Mutating a nanobody against a HEAT repeat protein

The target is a HEAT repeat domain-containing protein from Desulfobacterales.

Target sequence: MSFRRLKIEVLSLLRQADLAPALQTIAAMPARQVINPLFGLLYHTDLRVRWHTITAMGTVVAGLADHDLEAARVIVRRLMWNLNDESGGIGWGSPEAMGEILARHTRLAEEYAPILISYIDPQGNFLEHATLQQGALWAVGRLARSRPQRVQAGAPLLLPFIGSSDNALRGLAVWAAIPFEDTPLTEAIRPLRSDPSIITLFSERRLVQTTIAELASAAVDTPNSLVTGAPSGKR

Starting nanobody, numbered sequentially along the chain: QVQLQESGGGLVQPGGSLRLSCAASGSTISSADVGWYRQAPGKQREPVAISINPNNAFYAEPVKGRFTISRDNAQNKVYLQMNSLKPEDTAVYYCWLFNIRSLKQSWGQGTQVTVSS

A model of the two together, with the target as the first chain:
Amino acid sequence: MSFRRLKIEVLSLLRQADLAPALQTIAAMPARQVINPLFGLLYHTDLRVRWHTITAMGTVVAGLADHDLEAARVIVRRLMWNLNDESGGIGWGSPEAMGEILARHTRLAEEYAPILISYIDPQGNFLEHATLQQGALWAVGRLARSRPQRVQAGAPLLLPFIGSSDNALRGLAVWAAIPFEDTPLTEAIRPLRSDPSIITLFSERRLVQTTIAELASAAVDTPNSLVTGAPSGKR
Amino acid sequence: QVQLQESGGGLVQPGGSLRLSCAASGSTISSADVGWYRQAPGKQREPVAISINPNNAFYAEPVKGRFTISRDNAQNKVYLQMNSLKPEDTAVYYCWLFNIRSLKQSWGQGTQVTVSS
């Protein structure tokens, strides 16, 4: 099958509203062949396609890692290489894809979570473009729900984003902070329980709109942070 | 302390070729990802090519099929062969190394490539 035909087929699957059967079909394809169309779709203009591609990338790469860990490492490093594009275009979706891959695979999370955290660290590999910052915050929040010990060092790095004037960055930082047990974060979030700003969040395989106030209430009023890392309301 | 030293830049006519070289010290390239980035006047820095290991290299779309990255592990050097050069390839080219154990990046000082009649 040609690359062009494969990309058209993969795109057709990722446009579907029901992602589960699309993921099953994509996961049955040879991982090394399907990876290239997935890279091309990470920065697709349609948000459903982009987020479905992020999920598919996580599924395919984690599955590949079970049988060929080095091949999976190469793909993670390719995502990282795209993130050094200061123009920001080809790196869109890459932080989210890293987060999804690491959330699904223990060894890759162990090896690469420190670099993911470094993307929100001003003293590390800080990502300057706002779209990439949103992706990195989402990736930290995704990983905090599945593997909280791998990102615990990132808790203080969320504080500048919680104070951001950018609604998307502020809301994603609040959402990412929910599973952390950190008093400075809780106190910084507490005033945001009155913040009516709306953000779009990919949660439980769906794009949803929520307010920062709702996210802040979940972060402050929840008696236990979920050390297991399960997404809020997802089973 | 990793140091990267580029060479081989210069002035070349459209359609010509150049070979960039990057000498690494303070780290072996055999245990690293290595690559090239470029920055044209008034533009932001962008990726050109990466070698993750001898069998895995990736290229930015504008240079695919024209540029080839390679390694010499014995000399601890990285090369970028640039063929069919165009005026839009004019930039400062930077060598890049990523140490996969320490997760640290290192950058060279850059070498100028100018493609003009």

Nothing here is measured: every structure and every effect on binding is a computed prediction.

Are the binder mutations S31T, A57L and S102T worth making together?

Result: Not for binding, where little change is expected. Positions 31 in CDR1 and 57 in CDR2 have no stable contact before or after, and T102 in CDR3 only grazes target N125. Binder N53 gains a backbone hydrogen bond to target R77, perhaps offset by lost packing against target V74, P114 and I115. The starting design remains the running best.

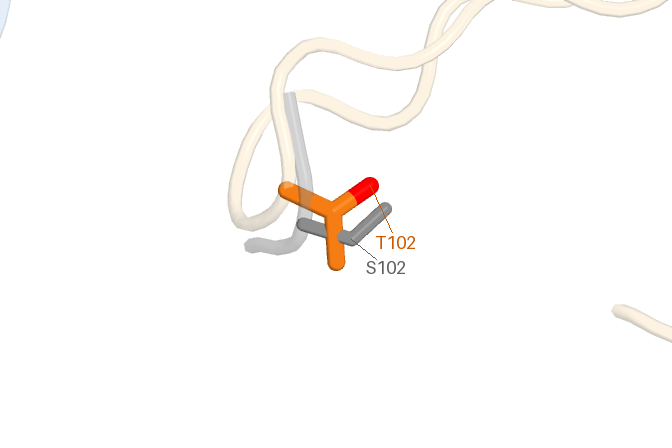
S102T, with the old binder laid onto the new pose, the old side chain gray and the new orange; target residues, otherwise blue, are too distant to draw. Here and below, any dashes link polar atoms that lie close in one sampled model; a bond that most other predictions lack is treated as absent in the text.

How do I52Y, W96P and Q105L affect the binder's recognition of the target?

Result: Recognition is predicted to suffer, so the candidate is dropped. In CDR2, Y52 adds target R78 to its neighbours V74 and R77. In CDR3, P96 still meets target W81, while L105 rests on W81 and N84 but loses the glutamine's hydrogen bonds to target N84 and N125. The binder shifts, and its Y37 also lets go of N84. The lost polar contacts or proline's backbone constraint may be responsible.

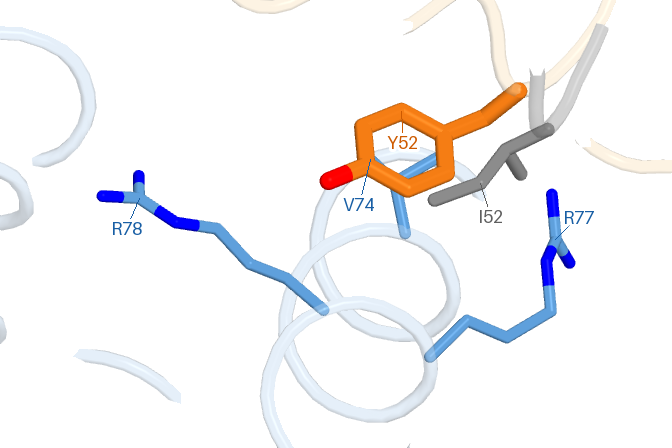
I52Y beside target V74, R77 and R78.

Does I100F in the binder's CDR3 damage the interface?

Result: No, predicted binding improves, and this candidate becomes the running best. Isoleucine lies against target R77 alone, whereas phenylalanine also reaches M80 and I115. The larger ring probably covers more of this hydrophobic patch, which binder F98 already touches. Binder F58 also picks up target W81.

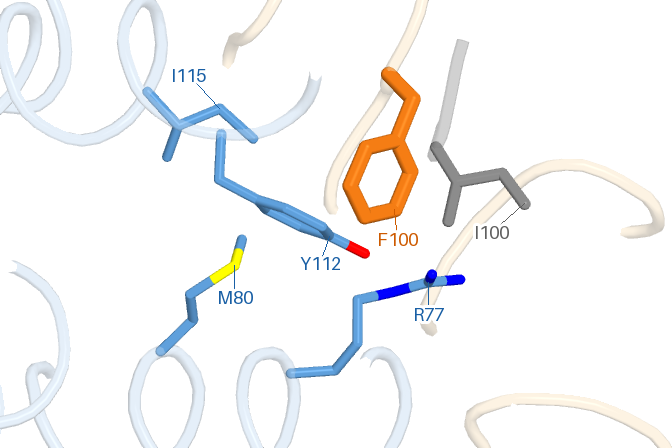
I100F among target R77, M80, Y112 and I115.

True or false: adding A32S, A57I and K104R costs the binder some of its binding?

Result: True, binding is predicted to fall, and none is kept. Positions 32 in CDR1 and 57 in CDR2 make no lasting contact in either form. In CDR3, R104 loses the lysine's light touch on target Q123 and N125. Binder I52 gains target R78 while binder F58 loses target V74, small changes that single out no culprit.

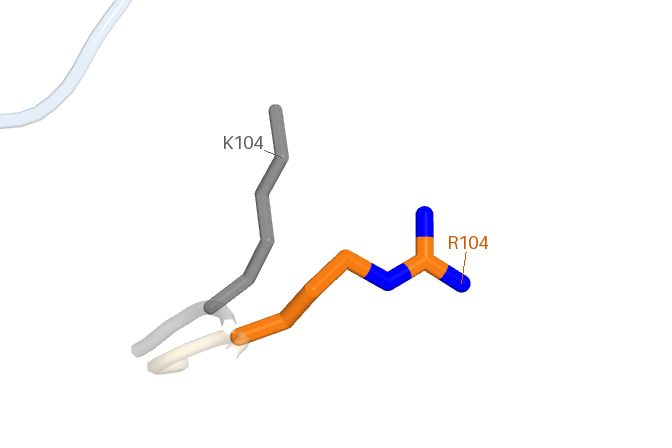
K104R, with the old binder laid onto the new pose and no target residue near enough to draw.

How does F98W in the binder's CDR3 change the interaction?

Result: Its predicted strength stays about the same, so F98 stays. Tryptophan keeps target M80, gives up I115 and meets W81 and N84, hydrogen bonding to the latter. The binder settles differently, with its Y37 losing hold of target W81. The gains and losses seem to cancel.

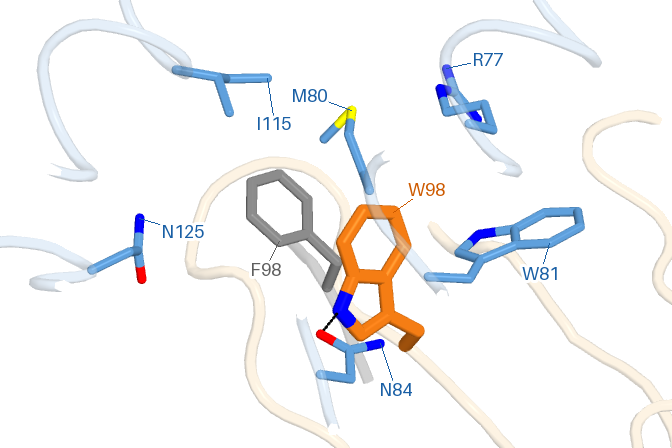
F98W with target R77, M80, W81, N84, I115 and N125.

Is A32S, in the binder's CDR1, worth making alone?

Result: Probably not; predicted binding falls sharply, and no reliable bound arrangement emerges. A32 has no stable target contact, so contacts do not explain this. Alanine might support the loop's shape, but the same mutation did less harm alongside A57I and K104R, leaving the size of its effect uncertain. A32 is kept.

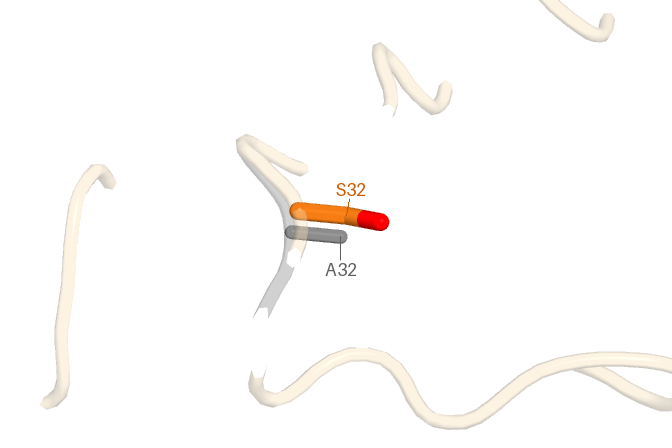
A32S laid onto the earlier design's pose, with no target residue close enough to show.

What does D33F in the binder's CDR1 do to recognition?

Result: Predicted recognition suffers badly, and the mutation is discarded. D33 lies against target R77 and forms a salt bridge with it, whereas the mutant cannot be placed on the target with confidence. Phenylalanine has no charge to offer the arginine, which suggests that this pairing helps anchor the binder.

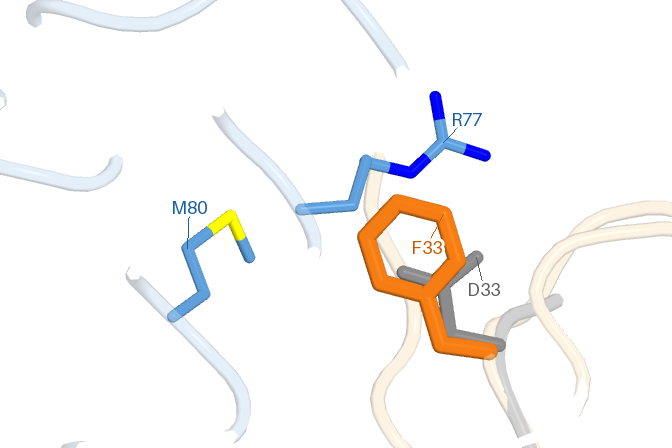
D33F laid onto the earlier design's pose, near target R77 and M80.

Do I52Y, N56D and Y59F, all in the binder's CDR2, damage the interface?

Result: Yes, binding is expected to suffer, and the running best stands. Y52 trades target R77 for V74, R78 and W81. D56 loses the asparagine's contact with target V74, and F59 loses a faint one with W81. The binder moves, breaking its Y37 hydrogen bonds to target W81 and N84. Both candidates containing I52Y shift and do worse, so tyrosine may be too bulky here, though neither isolates it.

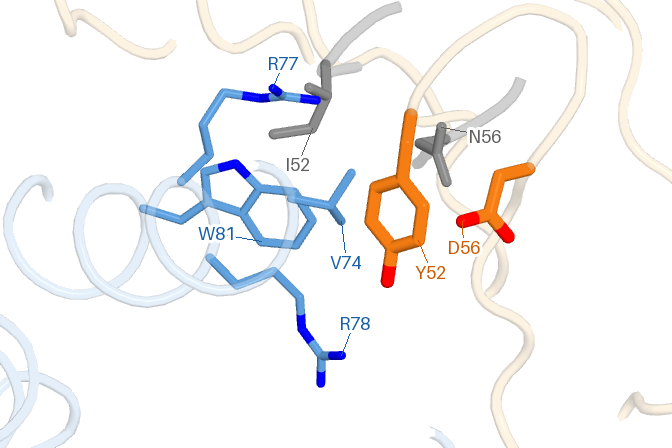
I52Y and N56D with target V74, R77, R78 and W81.

True or false: I50K, F58Y and K104H together weaken the binder's hold?

Result: True, the predicted loss is large, with no dependable model of the complex, and the candidate is set aside. In the running best, I50 and F58 in CDR2 both touch target W81, F58 also meets V74 and R78, and K104 skims target Q123 and N125. Lysine at 50 would bring a positive charge into a hydrophobic contact near target arginines, a plausible cause that cannot be separated from the other mutations.

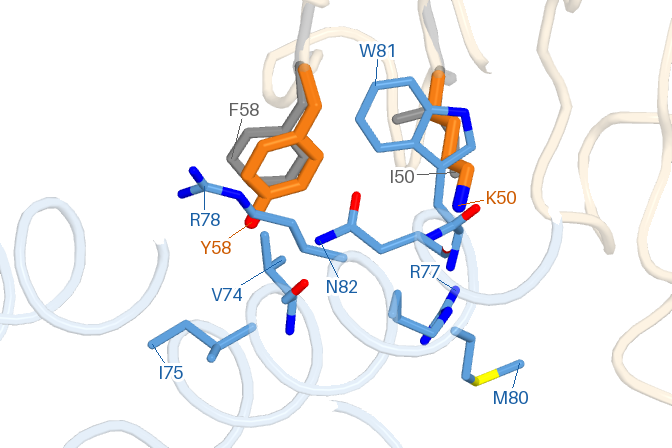
F58Y and I50K laid onto the earlier design's pose, with target residues including V74, R77, R78 and W81.

How does the binder mutation I50M change the interaction?

Result: It weakens it in the prediction, so I50 stays. Methionine still touches target W81, but binder F58 loses W81 and binder F100 loses target M80 and I115. New contacts from binder I52 and W96 apparently do not compensate. Compact, branched isoleucine may seat the binder better than a long, flexible side chain.

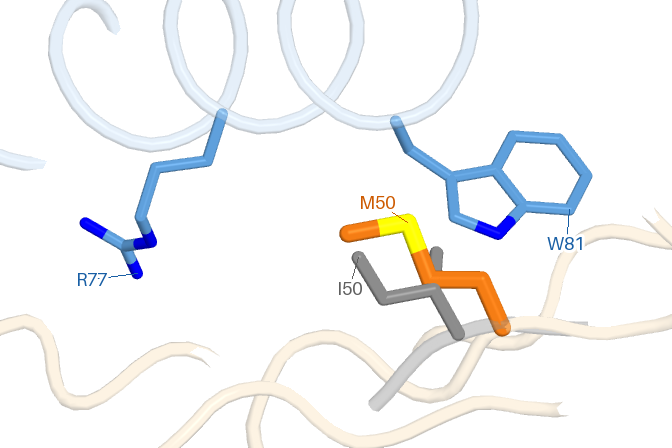
I50M next to target R77 and W81.

Is K104Q in the binder's CDR3 worth making?

Result: Probably not; a steep drop in binding is predicted, with no trustworthy placement on the target. K104 only brushes target Q123 and N125, too little to explain the drop. Still, the candidates with arginine or histidine here also did worse, albeit with other mutations. Lysine is retained.

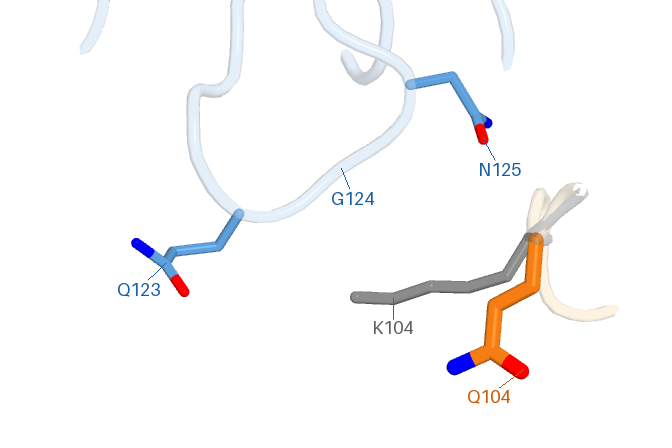
K104Q laid onto the earlier design's pose, near target Q123, G124 and N125.

How well does the binder recognise the target with D33R, F58L and L103F?

Result: Far less well by prediction, so none is carried forward. No convincing complex forms in the model. D33R replaces the salt bridge partner of target R77 with a like charge, which probably repels it. F58L removes a ring from target V74, R78 and W81, and L103F enlarges the CDR3 residue resting on target P114 and I115. The result agrees with D33F, though any of these mutations could contribute.

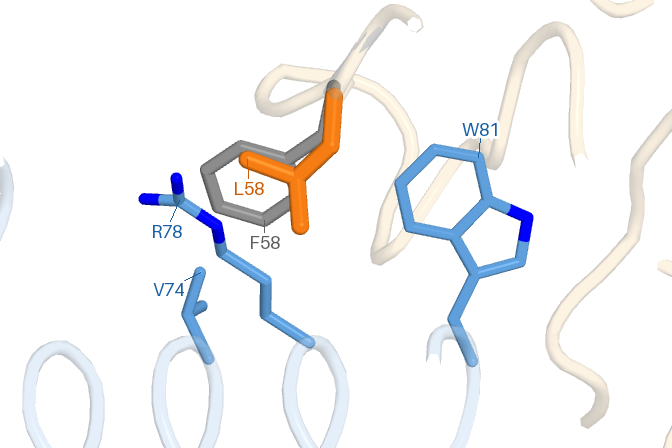
F58L laid onto the earlier design's pose, beside target V74, R78 and W81.

Do the binder mutations S31T, P54E and S102I damage the interface?

Result: No, predicted binding improves greatly, and this candidate becomes the running best. These positions, in CDR1, CDR2 and CDR3 respectively, have no stable target contact before or after. Elsewhere, binder A49 gains a backbone hydrogen bond to target W81 and binder K104 settles against target G124, while binder F58 leaves W81. The benefit may come indirectly, through loop shape or charge, and no single mutation can claim it.

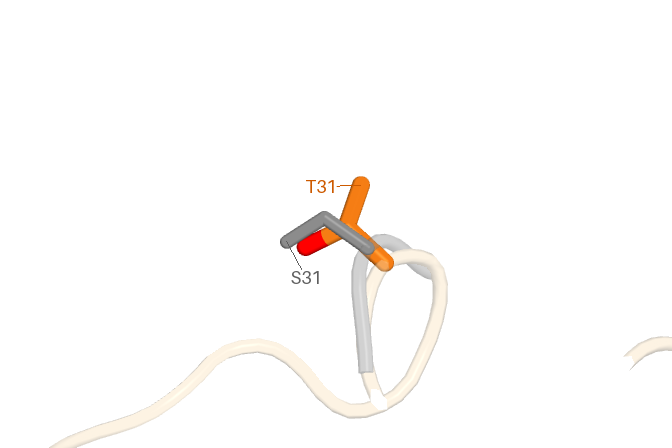
S31T, with no target residue close enough to draw.

True or false: adding A57L alone, in CDR2, costs the binder some binding?

Result: True, much of the predicted binding is lost, and A57 stays. Neither side chain holds a target contact. Binder I52 gains target R78, but binder A49 loses its bond to target W81 and binder F100 loses target M80 and I115. The same mutation was tolerated with S31T and S102T in the starting design, so its effect seems indirect and dependent on the surrounding sequence.

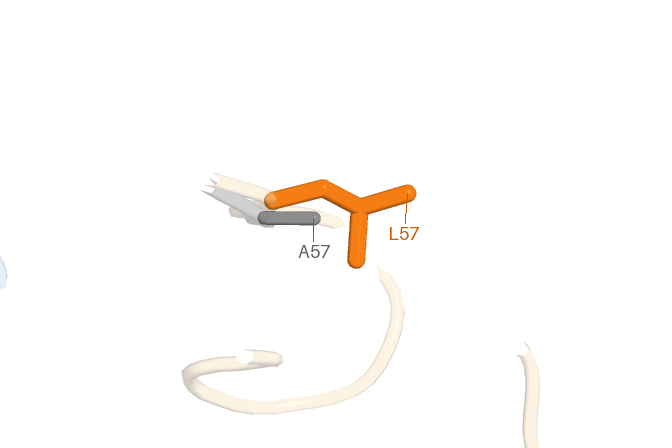
A57L, with no target residue within drawing range.

Which design comes out best overall? It carries S31T, P54E, I100F and S102I, has a confidently modelled interface, and is predicted to bind far better than the start.

Its sequence: QVQLQESGGGLVQPGGSLRLSCAASGSTISTADVGWYRQAPGKQREPVAISINENNAFYAEPVKGRFTISRDNAQNKVYLQMNSLKPEDTAVYYCWLFNFRILKQSWGQGTQVTVSS

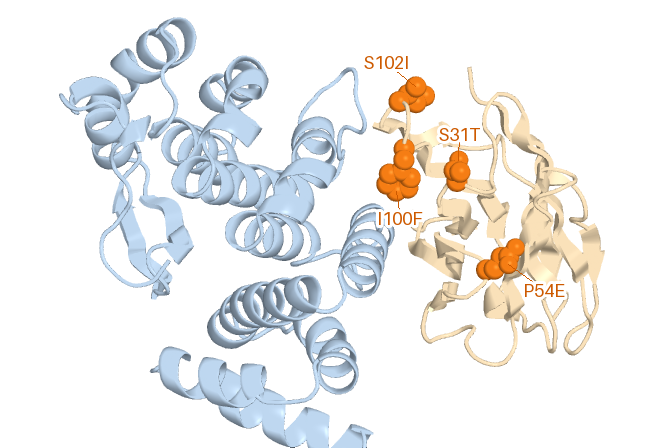
The whole final complex, with the target pale blue, the binder pale orange and the side chains that differ from the start as orange spheres.

What does this target want from a binder? The predictions favor a negative charge at binder position 33, facing target R77, with hydrophobic side chains around it. Binder F98, F100 and L103 cover the helical patch of target M80, P114 and I115, where phenylalanine beats isoleucine at 100 and tryptophan adds nothing at 98. Binder I50 suits target W81, while binder I52 and F58 cover target V74, R77 and R78.

The favored design also keeps its polar contacts: framework Y37 and CDR3 Q105 hydrogen bond to target N84, and framework R45 forms a salt bridge with target E86. Binder T31, E54 and I102 are favored as a set. The predictions argue against removing the charge at 33, replacing I50 or K104, and combining mutations that pull Y37 away from target N84. They also warn against treating binder A32 and A57 as free to change just because they make no stable contact with the target.